# A nanobody against DNA-3-methyladenine glycosylase II

A proline at the start of a helix, with acidic residues just before it and an arginine one turn on, marks this site on DNA-3-methyladenine glycosylase II, a DNA repair enzyme from Actinomycetes.

Target sequence: MTATATAAHAYLADSEPVFARLIDTYGPQNPFAWHDGGRTGSSRFAAMVLHIVGQRTSALAGFTLFDRIADATGGIPSAEGVLGLGADRLRGFGLPQTKTQCLLDFAHAQTTGSIDVEAMDKDDDTTVLEALTAIRGIGRWSAQAFLMRQLHRPDVLPPEDMGIRQAVAQEWRRAQPPTAGEVRSAAEAWSPYRSYASALLWRSLKPVGELSDPKARALEHLAQQTGTPEARRARRARP

Starting nanobody: QVQLQESGGGLVQPGGSLRLSCAASGTTFGIGAMGWYRQAPGKERELVASITRRGSTEYAESVEGRFTISRDNVKNTLYLQMNSLKPEDTAMYYCRDYTHKSWGQGTQVTVSS

Numbering runs sequentially along each chain rather than by an antibody scheme. The structures and changes in binding are all predictions, not measurements.

The proline is target Pro17, and the binder's CDR2 surrounds it with Thr52, Ser56 and Glu58. Binder Arg53, Glu58 and Arg96 form salt bridges with target Asp14, Arg21 and Asp24, respectively. Binder Tyr98 lies against the helix, while the backbone of binder Tyr59 hydrogen-bonds to Arg173 in a target loop.

## Step 1: Gly30Val and Thr52Ile

Binder Gly30, in CDR1, has no lasting contact with the target. Thr52 hydrogen-bonds to the backbone of target Asp14 and rests against Asp14, Glu16 and Pro17. The prediction for the pair: a better binder, and the new running best.

Ile52 gives up the hydrogen bond and sits on target Ser15 and Pro17. Binder Arg54 gains a salt bridge to target Asp14, where binder Arg53 loses its packing, and Glu58 settles against target Val18 and Arg21. A nonpolar side chain plausibly suits the proline ring, though this step cannot separate the two mutations.

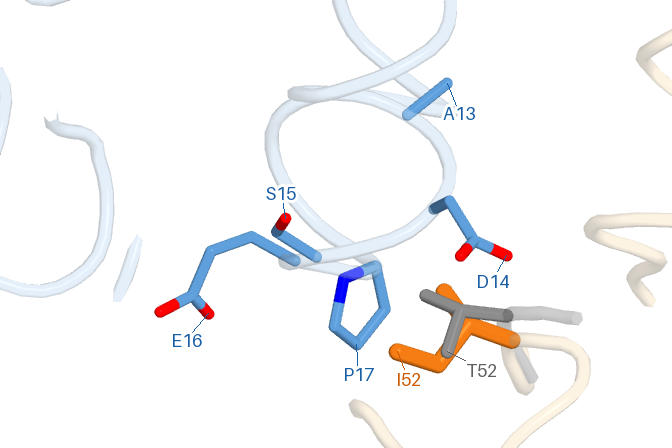
Thr52Ile beside target Ala13 through Pro17, with the old side chain gray, the new one orange and target residues blue. Each close-up shows one of several predicted models, with close polar atoms joined by dashes; the description keeps to bonds found in a majority of the models.

## Step 2: Arg54Lys

Arg54, in CDR2, now pairs with target Asp14. According to the prediction, lysine makes the binder better at holding the target, and it is kept.

Lys54 only grazes that aspartate, so the contacts do not explain the gain. The lost salt bridge was apparently dispensable.

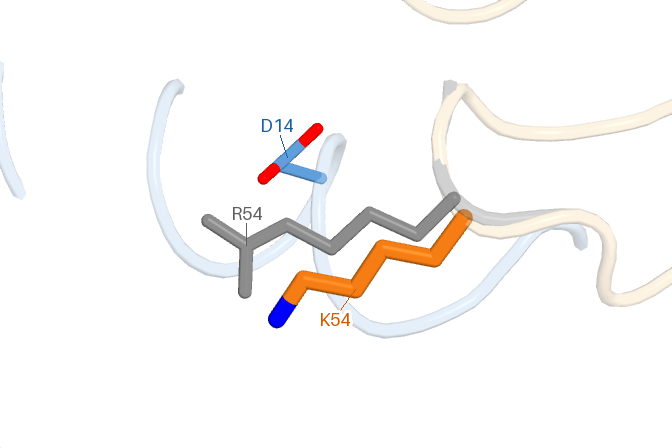
Arg54Lys beside target Asp14.

## Step 3: Ile52Val, Arg96Lys and Tyr98Arg

Ile52 covers target Ser15, Glu16 and Pro17. In CDR3, Arg96 pairs with target Asp24, and Tyr98 lies across target Ala20, Arg21 and Asp24. Taken together, the mutations appear to disfavor predicted binding strongly, and the running best stands.

No reliable binding geometry emerges. Trimming position 52 while bringing positive charge near target Arg21 could weaken both loops' hold, but the blame cannot be divided.

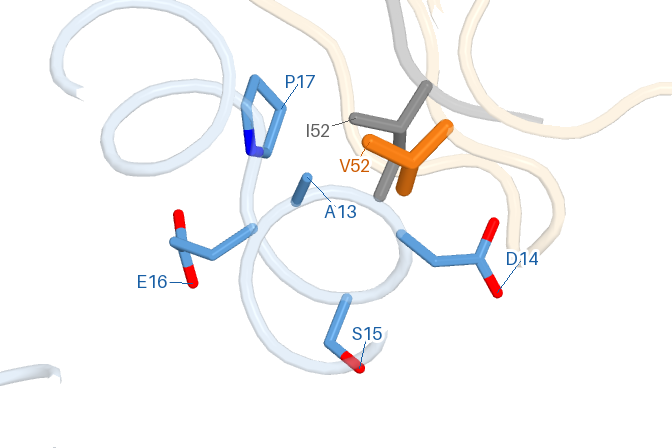
Ile52Val beside target Ala13 through Pro17.

## Step 4: Ile52Thr

This reverts only the isoleucine lying over target Ser15, Glu16 and Pro17. The computed result: a worse binder, so Ile52 stays.

Threonine recovers its hydrogen bond to the backbone of target Asp14, and binder Arg53 again leans on that residue. With position 52 now isolated, nonpolar coverage of this turn seems worth more than the hydrogen bond, perhaps because burying a hydroxyl means stripping away its water.

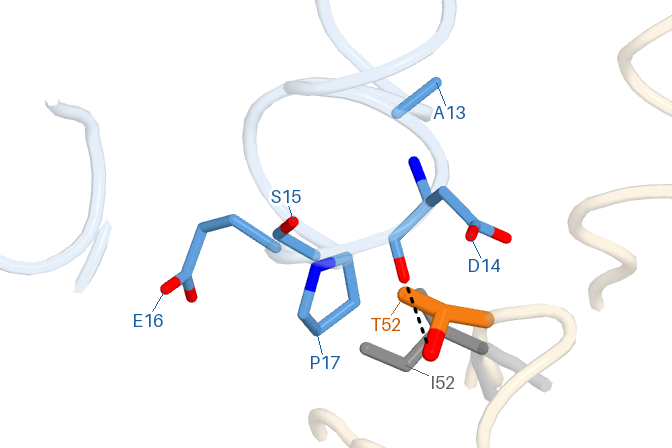
Ile52Thr beside target Ala13 through Pro17.

## Step 5: Phe29Glu

Phe29, in CDR1, makes no persistent contact with the target. Glutamate here is predicted to make the binder better at holding on, and it joins the running best.

Glu29 does not engage the target either. An effect on loop shape or overall charge is possible, but the contacts offer no explanation.

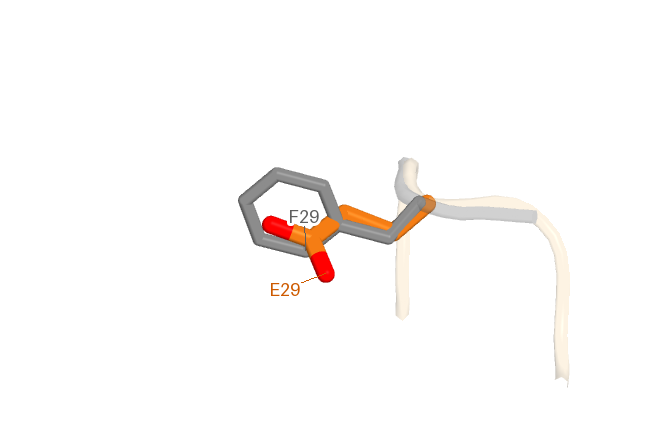
Phe29Glu, with no target residue near enough to draw.

## Step 6: Met34Leu

Met34 is another CDR1 residue without a steady partner on the target. Taken on its own, Met34Leu appears to be about neutral for predicted binding and is not adopted.

Leucine also stays out of the interface, and probably just substitutes one hydrophobic side chain for another of similar size.

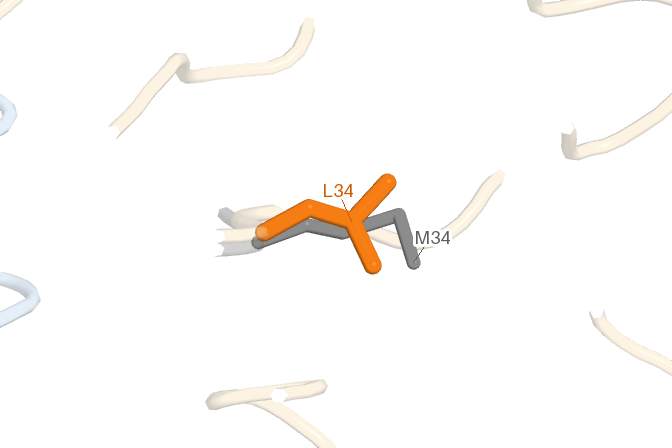
Met34Leu, with no target residue within drawing range.

## Step 7: Ile31Leu

Ile31, also in CDR1, has no regular contact with the target. The prediction for leucine: essentially no change in binding, and the running best stays as it is.

Leu31 finds no partner either, consistent with a mild exchange of isomers outside the interface.

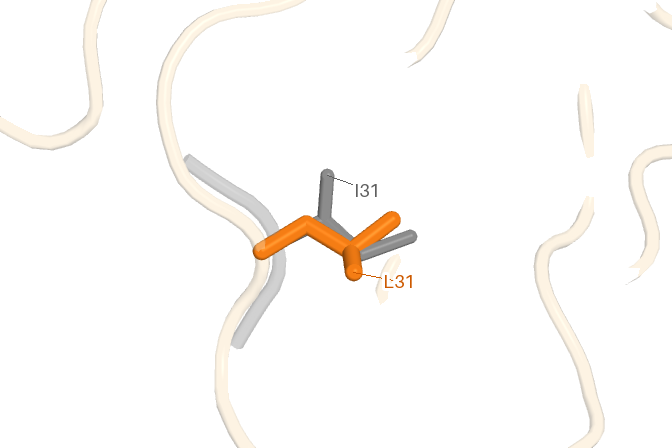
Ile31Leu, with no target residue close enough to show.

## Step 8: Ser50Trp, Arg53Lys and Ser56Asp

In CDR2, Ser50 just brushes target Pro17, Ser56 rests on it, and Arg53 pairs with target Asp14. According to the prediction, these mutations make the binder far worse at holding the target, and they are dropped.

The variant cannot be placed with confidence. Tryptophan may crowd the proline, aspartate may sit badly by an acidic turn, or lysine may fail to reproduce the arginine's salt bridge.

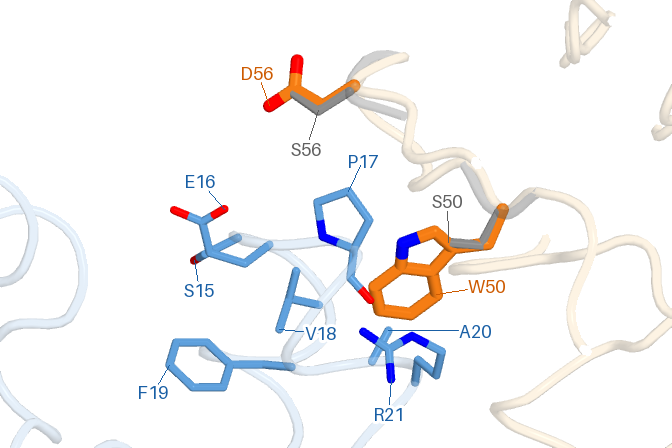
Ser50Trp and Ser56Asp laid onto the earlier design's pose, beside target Ser15 through Arg21.

## Step 9: Ile31Leu, Met34Leu and Tyr98Met

The two CDR1 mutations outside the interface return, joined by a replacement for Tyr98, which covers target Ala20, Arg21 and Asp24. As a set, they appear to favor predicted binding, and all three are carried forward.

Met98 lies on target Ala20 and Asp24, and binder Lys54 gains a hydrogen bond to the backbone of target Ser15. A flexible methionine may fit the helix better than a rigid ring. Each leucine is neutral alone, which points toward Met98, but a joint effect remains possible.

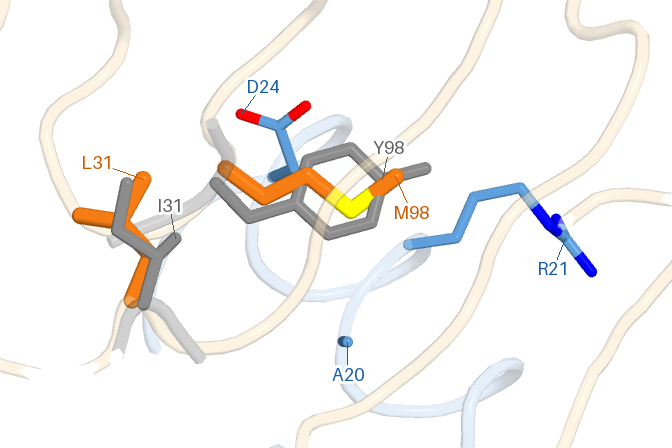
Tyr98Met and Ile31Leu, with target Ala20, Arg21 and Asp24.

## Step 10: Thr57Tyr

Thr57, in CDR2, makes only glancing contact with target Pro17. The computed result for tyrosine: a far worse binder, so threonine is retained.

Tyr57 scarcely reaches the proline either, but the binder shifts on the target and its framework Glu61 loses contact with target Arg173. The small, branched threonine may support a CDR2 arrangement that a bulky ring disturbs.

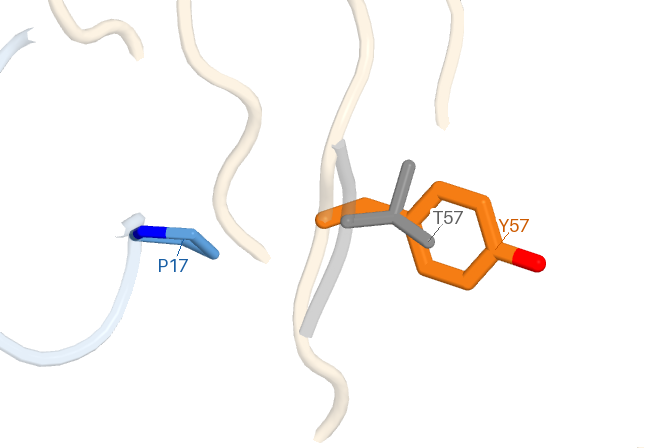
Thr57Tyr beside target Pro17.

## Step 11: Arg53Lys and Glu58Pro

Arg53 pairs with target Asp14, while Glu58 both lies against target Arg21 and forms a salt bridge with it. The mutations are predicted to leave the binder far worse at holding the target, and neither is kept.

There is no trustworthy complex to inspect. Proline removes a complementary charge and may distort the strand, though Lys53 could also contribute.

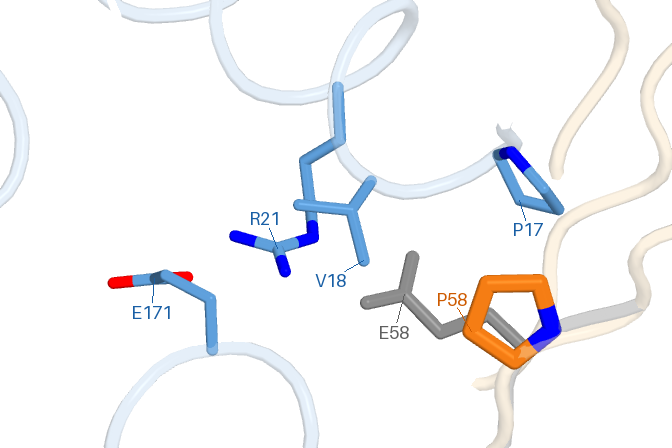
Glu58Pro laid onto the earlier design's pose, with target Pro17, Val18, Arg21 and Glu171.

## Step 12: Ser50Thr and Arg53Tyr

Ser50 sits at the edge of target Pro17, and Arg53 supplies the charge opposite target Asp14. Together, these mutations appear to disfavor predicted binding heavily, leaving the running best unchanged.

Again the binder finds no convincing placement. Tyrosine cannot form the salt bridge, a plausible cause, but the added methyl at position 50 is not tested separately.

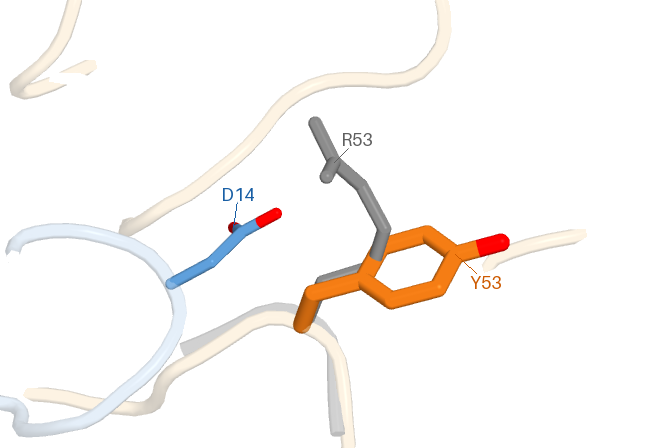
Arg53Tyr laid onto the earlier design's pose, beside target Asp14.

## Step 13: Ser56Ala, Tyr59Asp and Arg96Tyr

Ser56 touches target Pro17, the Tyr59 backbone bonds to target Arg173, and Arg96 pairs with target Asp24. The prediction for the trio: a worse binder, which is set aside.

Ala56 keeps the proline contact, and Asp59 adds a salt bridge to its backbone bond with target Arg173. Tyr96 touches and hydrogen-bonds to target Asp24, which binder Lys101 now engages through a salt bridge and a backbone hydrogen bond. However, binder Leu47 leaves target Arg21, and Lys54 loses its bond to target Ser15. The new polar contacts may not repay these losses and that of Arg96.

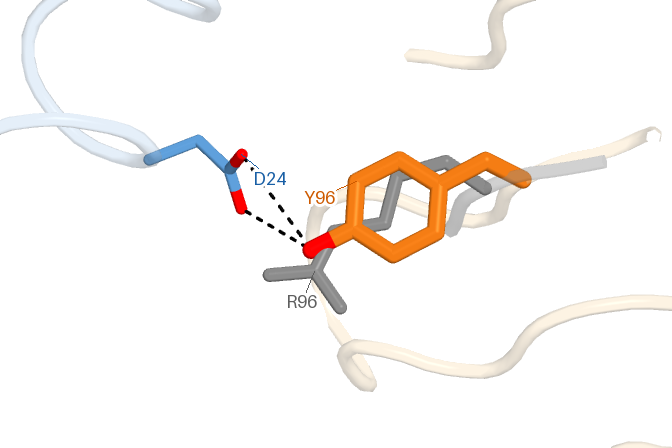
Arg96Tyr beside target Asp24.

## Step 14: Ile52Val, Thr57Gly and Glu58Leu

Ile52 covers target Ser15 through Pro17, Thr57 skims the proline, and Glu58 pairs with target Arg21. According to the prediction, the mutations make the binder far worse at holding the target, and they are discarded.

Val52 touches target Asp14, Ser15 and Pro17, Gly57 remains marginal, and Leu58 meets target Pro17, Val18 and Arg21 without a salt bridge. Binder Tyr37 and Lys101 gain hydrogen bonds to target Asp24, Met98 trades target Ala20 for Arg21, and Lys54 releases target Ser15. The missing charge and a backbone loosened by glycine are both reasonable suspects.

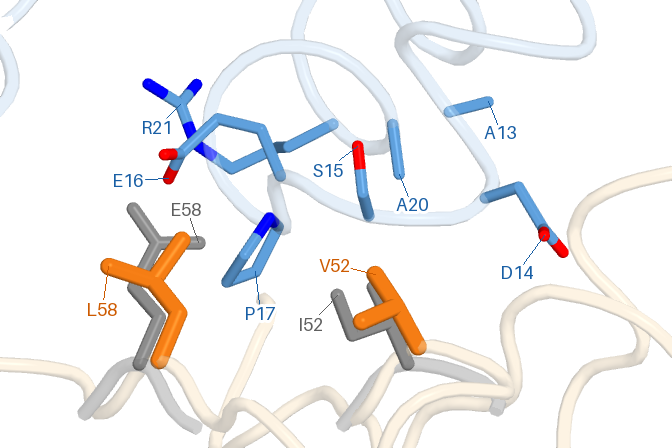
Ile52Val and Glu58Leu with target Ala13 through Pro17, Ala20 and Arg21.

## The resulting design

The overall best comes from step 9 and is predicted to bind far better than the start, with a confidently modelled interface. It carries Phe29Glu, Gly30Val, Ile31Leu, Met34Leu, Thr52Ile, Arg54Lys and Tyr98Met.

Final sequence: QVQLQESGGGLVQPGGSLRLSCAASGTTEVLGALGWYRQAPGKERELVASIIRKGSTEYAESVEGRFTISRDNVKNTLYLQMNSLKPEDTAMYYCRDMTHKSWGQGTQVTVSS

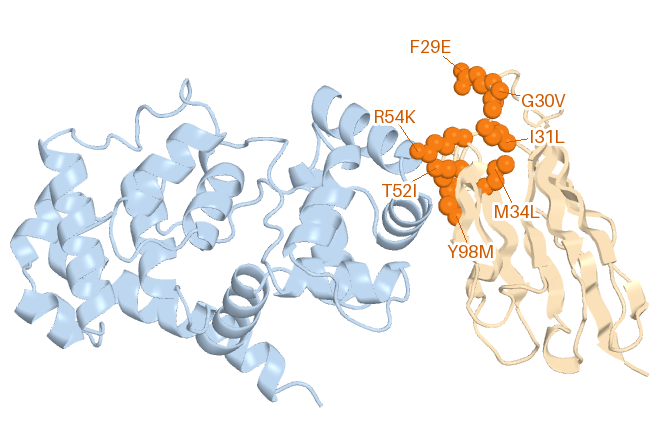
The whole final complex, with the target pale blue, the binder pale orange and side chains that differ from the start as orange spheres.

## What this target wants

The predictions favor nonpolar cover for target Pro17 and the preceding turn, with isoleucine preferred to threonine at binder position 52 and a small Ser56 alongside. Around this they favor complementary charges: binder Arg53, Glu58 and Arg96 opposite target Asp14, Arg21 and Asp24. Every variant replacing one of these fares worse, although always in company with other mutations.

The favored design also has Lys54 against target Ser15 and hydrophobic Met98 on target Ala20 and Asp24. Binder Leu47 supports target Arg21, while binder Glu61, Glu64 and the Tyr59 backbone hold target Arg173. Glutamate is preferred at binder position 29 without any steady contact.

The predictions argue against tyrosine at binder position 57, and against combinations that enlarge position 50 or put glycine at 57 or proline at 58. They also give little reason to pursue polar contacts for their own sake, since predicted binding improves on giving up a hydrogen bond at position 52 and a salt bridge at 54.